# Minibinder mutations against a Pelagibacterales outer membrane protein

The target is an outer membrane protein from Candidatus Pelagibacterales, possibly a single domain of it.

Target sequence: MKFINNFFFISIFFFLNIAQAYSSEPIAYIDMDFIIKNSEIGKKTLNSINNLNEKNLNELKNNEKILKDLENDIISKKNIISKEEFDKEVLFFKEKANKFKEDQSKMVEDFNNYKKKEFDGIISKISPIINAYMEKKSVKILLDSKNILIGRSNLNLTNEVIKEINEKIK

Starting binder sequence: MSELTRRLAASKDPAEQERLYEQLMEEIEEEAEEAEGEIDKAEVALKALALIALYQIPQVRNFFLEAAAQ

Structure prediction before any mutation:
């Protein structure tokens, strides 16, 4: 009698776990911006982009100082030097400024290309991890939270995906 | 200081700053074509240098400052 009751109780517990395994949600969502900001690879990528940003800001600061110093030098000499020498120094300033303008256009282009390359690299590394996690959880459709008005918290896989990414990418 | 110069100095909108900067440079180029005598020509040249030194680089700097805030 007591042995049969324990076996029946164990069997009911086993069936309850099986029922739970079949009750999956085919739709889930993640916050991709949060994943990038809070995963180790995302933080590394954002830091790399920030380092280039700081380098570019320092170069711009130096270029601004160069032009301001040249302007001040021309102003200080305006009433002392000849017209011909004044025109030459003005031309030199303008050539410097045009060079900096060209360098600045390339700097913006190179920064945008660097950002794209770094984010494409992150996506290529995390996409197979996300796909494997979707298969593991029987998720058929994974939405970005930006595209959802409201979602229940049990469908939010953001923190689980961060853990998977950090475990798979060191 | 002209009205455009005052507006550019007061502006906090990068698109407005760029438009005002380009308009100011166009006005300086017109002034340079009309200038007669070495003093007037030098004065116009110095206006252009001052505008470049103050505003050309800060426009690009604002791009990178905005990018850092994201």

All structures and effects described here are predictions, computed and judged at the binding interface rather than measured.

## E to F at position 38 and L to M at position 65

Both sites are on the binder's third helix, where E38 rests against target K83 and L65 against target L57. The double mutant is strongly disfavored by the calculation, so the starting design remains the parent sequence. No reliable binding arrangement emerges, and the two mutations cannot be judged separately.

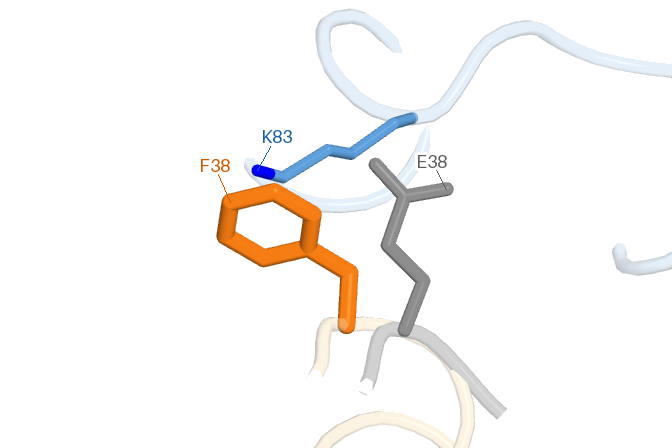
E to F at position 38 beside target K83, overlaid on the parent's pose, with the old side chain gray, the new one orange and target residues blue. Dashes in these pictures mark polar contacts in a single prediction; the text goes by what most predictions agree on, which may be fewer bonds.

## Q to Y at position 56 and F to M at position 64

Binder Q56 hydrogen bonds to the backbone of target A97. Binder F64 lies among target N53, N56, L57, L60, M107, V108 and F111, with a backbone hydrogen bond to N53. The modelled interface deteriorates sharply, and the mutant cannot be placed with confidence. Either the lost amide or the lost ring could be responsible.

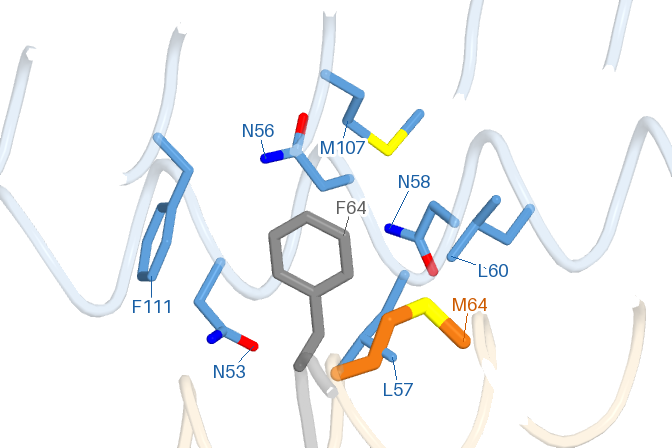
F to M at position 64, overlaid on the parent's pose, with target residues including L57, L60, M107 and F111.

## E to L at position 38

The glutamate contacts target K83 and this time changes alone. The calculation strongly disfavors the mutant and finds no dependable pose. A purely hydrocarbon side chain may be a poor replacement for a polar one beside the lysine.

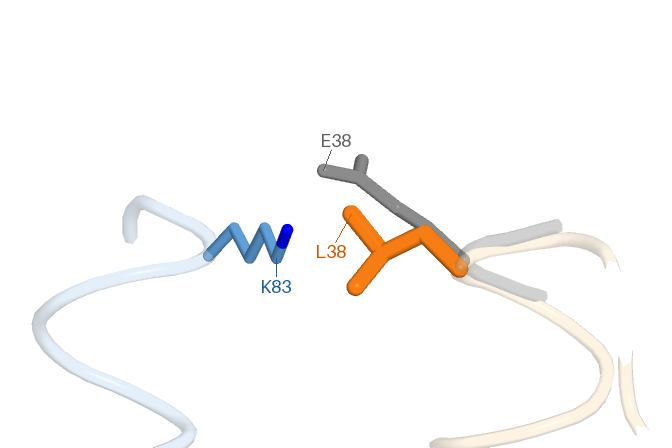
E to L at position 38 near target K83, overlaid on the parent's pose.

## L to R at position 46

Binder L46, on the third helix, lies against target K78 and F86. The modelled interface deteriorates severely, leaving the binder's placement uncertain. A positive charge probably suits neither the aromatic ring nor the neighboring lysine.

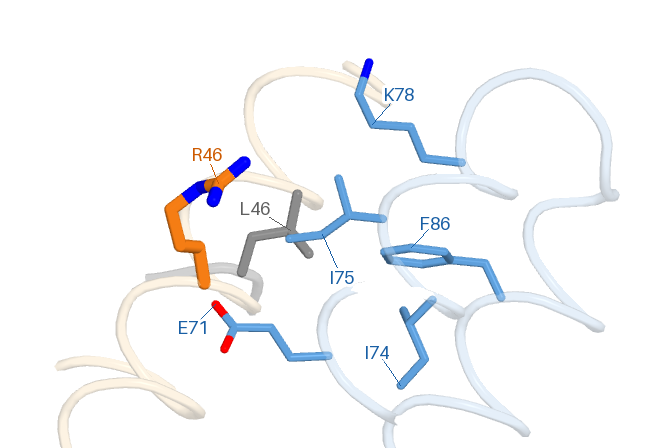
L to R at position 46 with target E71, I74, I75, K78 and F86.

## V to Y at position 60

Binder V60 touches target L60 and Q104. Tyrosine is heavily disfavored by the calculation, and no trustworthy complex results. The large ring may not fit where a compact valine sits.

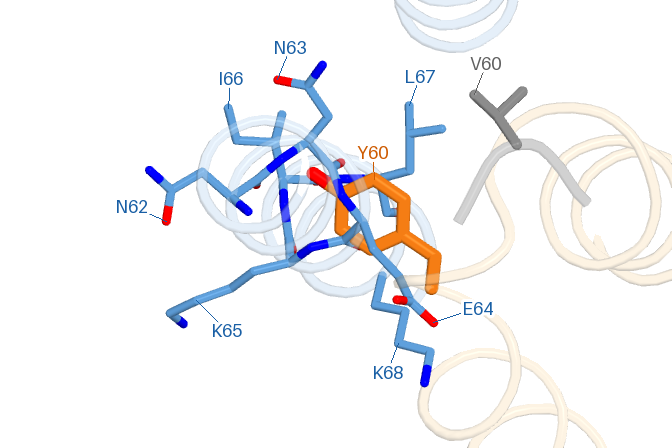
V to Y at position 60, overlaid on the parent's pose, with target residues N62 through K68.

## L to Q at position 46

The leucine against target K78 and F86 now becomes a neutral amide. Again the modelled interface deteriorates greatly, with no well-defined pose. Since glutamine fares as badly as arginine, the likely problem is the loss of hydrophobic packing rather than charge alone.

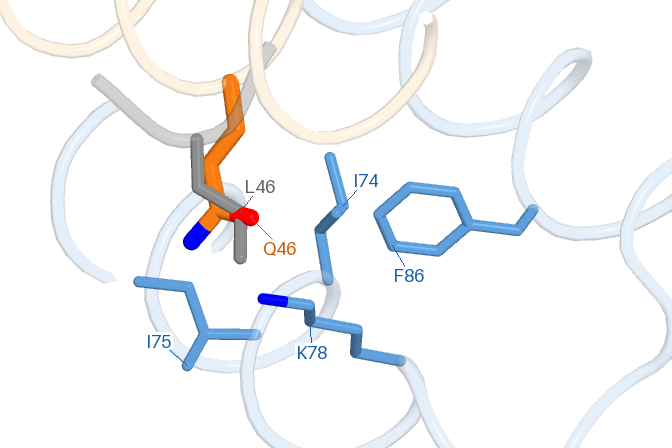
L to Q at position 46 with target I74, I75, K78 and F86.

## F to S at position 64

Binder F64 fills the largely hydrophobic site lined by target L57, L60, M107, V108 and F111. The calculation strongly disfavors serine, and the binder has no convincing placement. A small hydroxyl side chain presumably leaves that site empty.

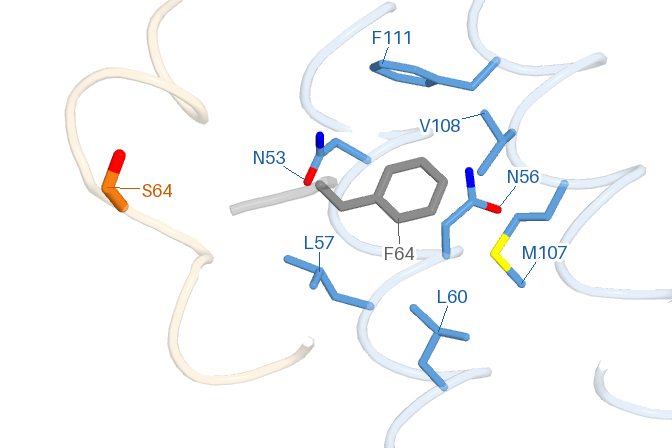
F to S at position 64, overlaid on the parent's pose, with target N53, N56, L57, L60, M107, V108 and F111.

## A to M at position 42

Binder A42, on the third helix, sits against target F86. The calculation rates the mutant about level with the parent sequence, which is kept. The binder adopts a different pose, with M42 against target E71, I74 and F93. Methionine thus finds hydrophobic partners elsewhere, for no net gain.

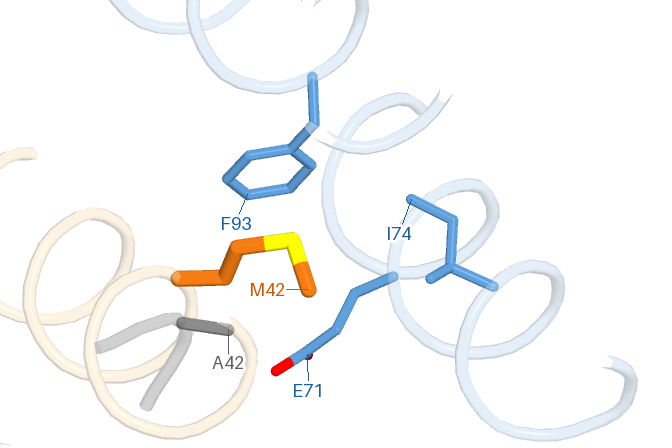
A to M at position 42 with target E71, I74 and F93, the old binder overlaid on the new pose.

## L to E at position 65

Binder L65 contacts target L57. The modelled interface improves greatly, and this mutant becomes the parent sequence. E65 still touches L57, while new contacts appear at the far end of the helix: binder I39 meets target K78, binder D40 forms a salt bridge with that lysine, and binder E43 reaches target F86. The local contact does not explain the gain. Glutamate may favor a better seating of the whole helix.

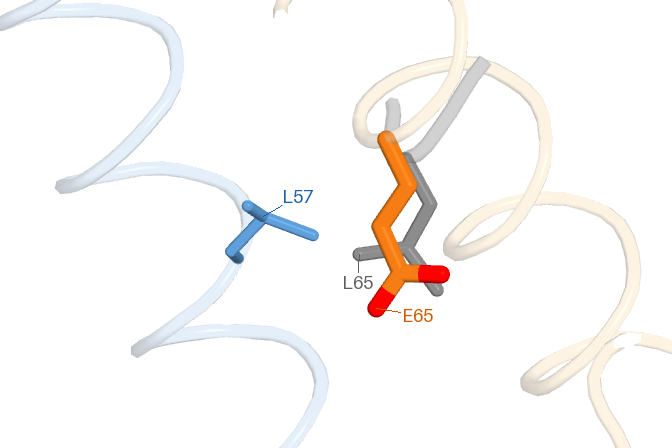
L to E at position 65 beside target L57.

## L to N at position 54

In the new parent, binder L54 on the third helix leans on target E64. The mutant is disfavored by the calculation and is set aside. N54 only grazes target K68, and the pose shifts. Binder A45 and L46 pick up target F86 and binder L49 picks up target I74, but binder I39, D40 and E43 all lose target K78, salt bridge included. Leucine may help hold the helix in the position that engages this lysine.

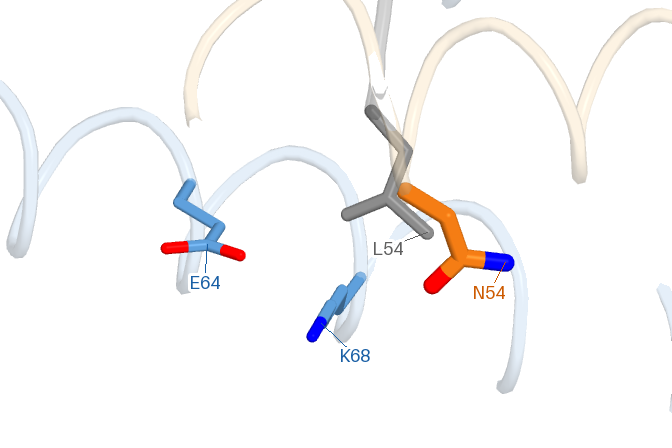
L to N at position 54 with target E64 and K68.

## Q to N at position 56

Binder Q56 now lies along target K101. Shortening it by one methylene makes the modelled interface deteriorate drastically, and no reliable pose remains. The amide is retained, so the cause may be asparagine's shorter reach or its weaker tendency to form a helix.

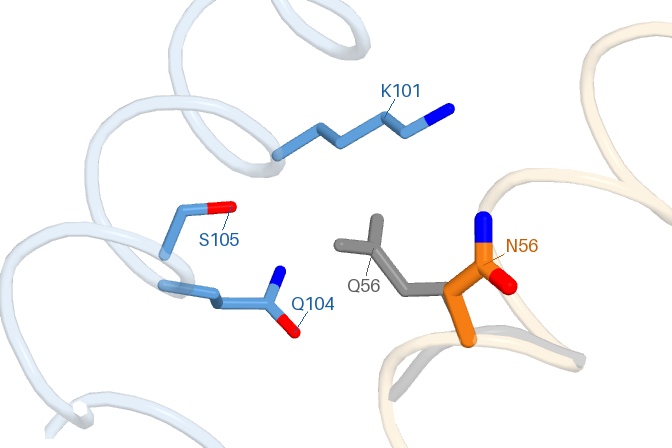
Q to N at position 56 with target K101, Q104 and S105.

## A to N at position 50 and E to Y at position 65

Binder A50, midway along the third helix, faces target E71 and F93, while binder E65 touches target L57. The pair is strongly disfavored by the calculation. N50 keeps both neighbors and adds a hydrogen bond to E71, and Y65 stays against L57, so the contacts do not account for the drop. Giving up the beneficial glutamate is a plausible cause, but neither mutation is isolated.

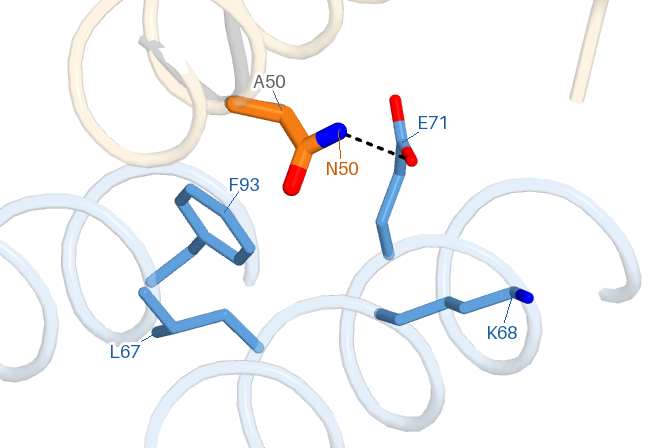
A to N at position 50 with target L67, K68, E71 and F93.

## E to Q at position 34

Binder E34 sits on the second helix and has no lasting contact with the target. The calculation favors the mutant, which takes over as the parent sequence. Q34 also stays clear of the target, although binder K47 gains a contact with target I75. The benefit appears indirect, perhaps from removing a negative charge in an acidic stretch of the binder.

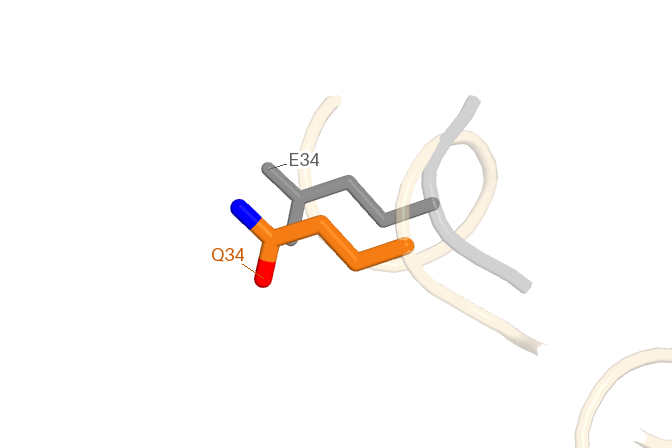
E to Q at position 34, with no target residue near enough to be drawn.

## A to R at position 50 and A to D at position 67

Binder A50 touches target E71 and F93, and binder A67, near the C terminus, touches target F111. The modelled interface deteriorates markedly, and the parent sequence stands. R50 keeps its neighbors, reaches target K68 and forms a salt bridge with E71. D67 stays on F111 and forms a salt bridge with target K115, while binder K47 loses target I75. Crowding charged groups against the phenylalanines may cost more than the salt bridges return, though the blame cannot be divided.

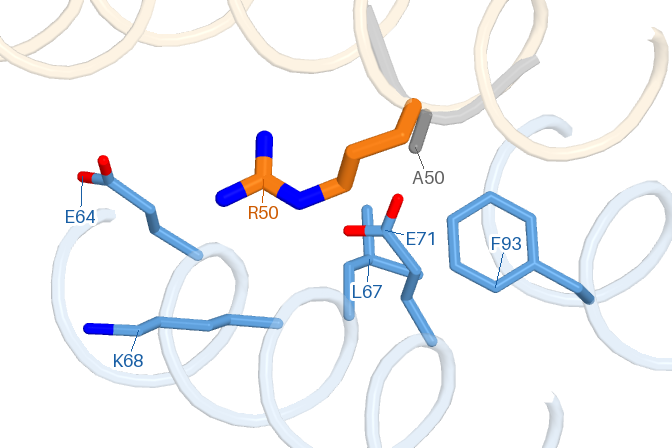
A to R at position 50 with target E64, L67, K68, E71 and F93.

## I to G at position 39 and P to L at position 58

Binder I39, near the start of the third helix, rests on target K78, K83 and F86. Binder P58 lies within that helix and makes no persistent target contact. The modelled interface improves, and both mutations enter the parent sequence. G39 only brushes the same target residues, L58 stays out of the interface, and binder K47 loses target I75, so added contact is not the explanation. Replacing proline could make the helix more regular, but its effect is not separated from that of the glycine.

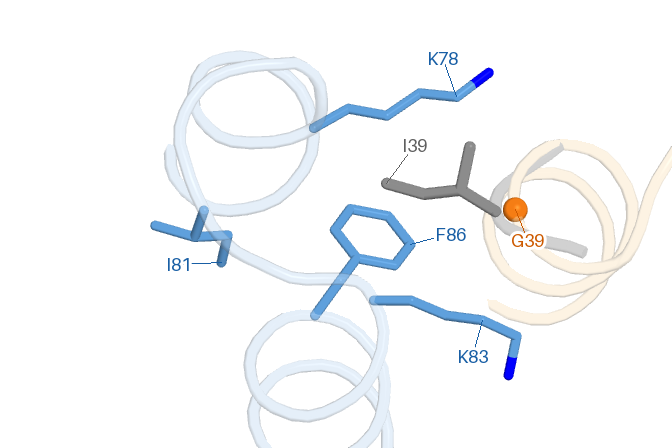
I to G at position 39 with target K78, I81, K83 and F86.

## E to Y at position 38

Binder E38 still lies against target K83. The modelled interface is essentially unchanged, and glutamate is retained. Y38 keeps K83 and also contacts and hydrogen bonds to target D87. Its polar hydroxyl may explain why it is tolerated where leucine is not, although the parent sequence also differs between the two mutants.

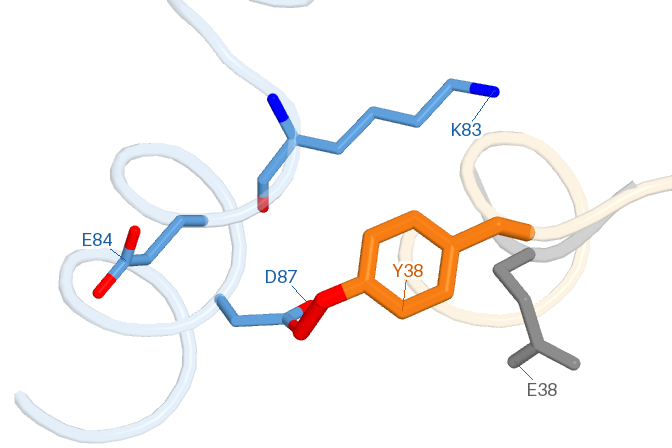
E to Y at position 38 with target K83, E84 and D87.

## G to Q at position 39

Binder G39 makes only glancing contact with target K78, K83 and F86. The calculation shows no clear preference, so glycine stays. Q39 lies against K78 and F86 and hydrogen bonds to the K78 backbone. These contacts bring no net benefit, which suggests that the site accepts quite different side chains.

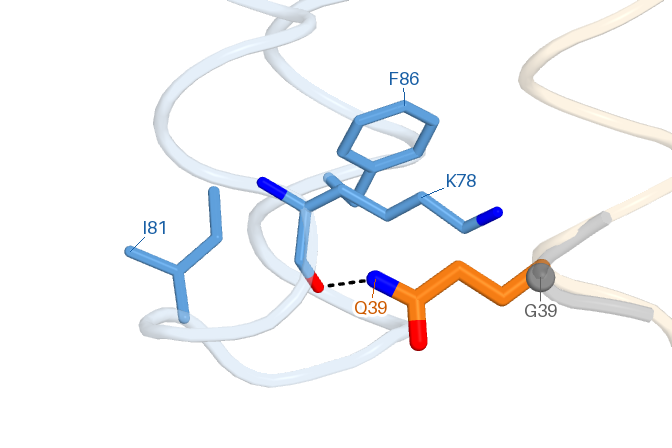
G to Q at position 39 with target K78, I81 and F86.

## F to I at position 64

Binder F64 spans target N53, N56, L57, L60, M107, V108 and F111, and its backbone hydrogen bonds to N53. Isoleucine is disfavored by the calculation and is not adopted. I64 keeps only N53, L57 and M107 and loses the hydrogen bond. Binder F63 trades target F111 for N112, binder R61 gains target L57, and the backbone of binder A67 hydrogen bonds to target K115. The smaller, branched side chain probably fills the site less completely than the ring.

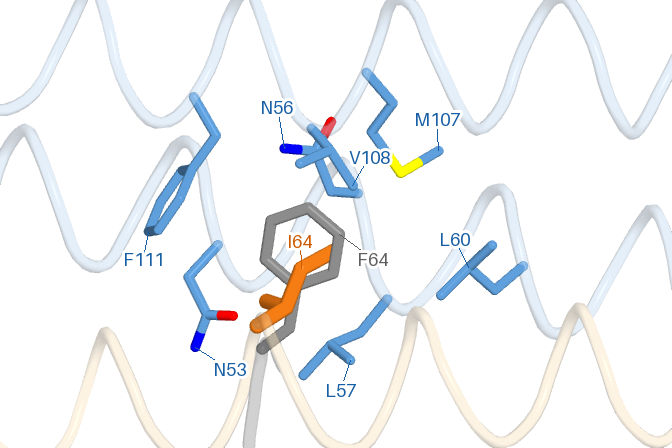
F to I at position 64 with target N53, N56, L57, L60, M107, V108 and F111.

## The best design and what the target prefers

The best design carries four mutations: E to Q at position 34, I to G at position 39, P to L at position 58 and L to E at position 65. The calculation strongly favors it over the starting binder and predicts its interface with confidence.

Final binder sequence: MSELTRRLAASKDPAEQERLYEQLMEEIEEEAEQAEGEGDKAEVALKALALIALYQILQVRNFFEEAAAQ

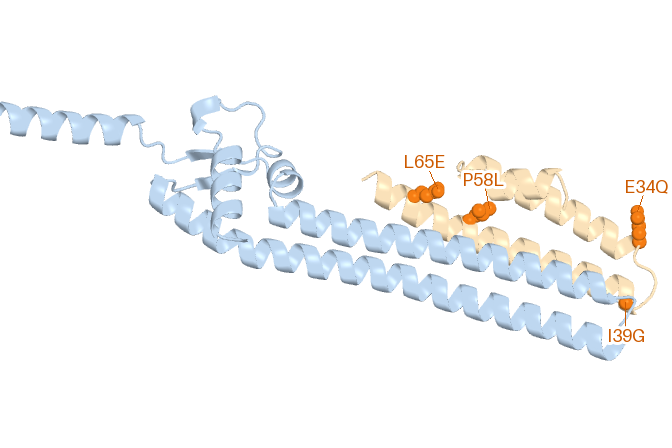
The final complex, with the target pale blue, the binder pale orange and the side chains that differ from the start as orange spheres.

The predictions favor a long binder helix that lays hydrophobic side chains along the target's helices. At one end, they favor phenylalanine at binder position 64, against target L57, L60, M107, V108 and F111. Nearby, they prefer compact valine to tyrosine at position 60. Further along, they favor leucine at position 46, which in the best design meets target I74, I75, V90 and F93, and leucine at position 54 against target E64. Binder A42, L49, I57 and F63 complete this face, though their individual importance is not established.

Among polar residues, the predictions favor glutamine at binder position 56 beside target K101, glutamate at position 65, and glutamate or tyrosine at position 38. Binder D40 and E43 form modelled salt bridges with target K78, while position 39 appears permissive. Away from the interface, glutamine is preferred to glutamate at position 34, and leucine may be preferable to proline at position 58.

The predictions argue against polar replacements at binder positions 46 and 54, smaller side chains at 56 and 64, and leucine at 38. Alanine is the safer choice at 50 and 67, although the evidence there comes only from double mutants. None of the mutants whose new side chain makes its own hydrogen bond or salt bridge to the target is favored over its parent, so the predictions support preserving the hydrophobic fit before adding such bonds.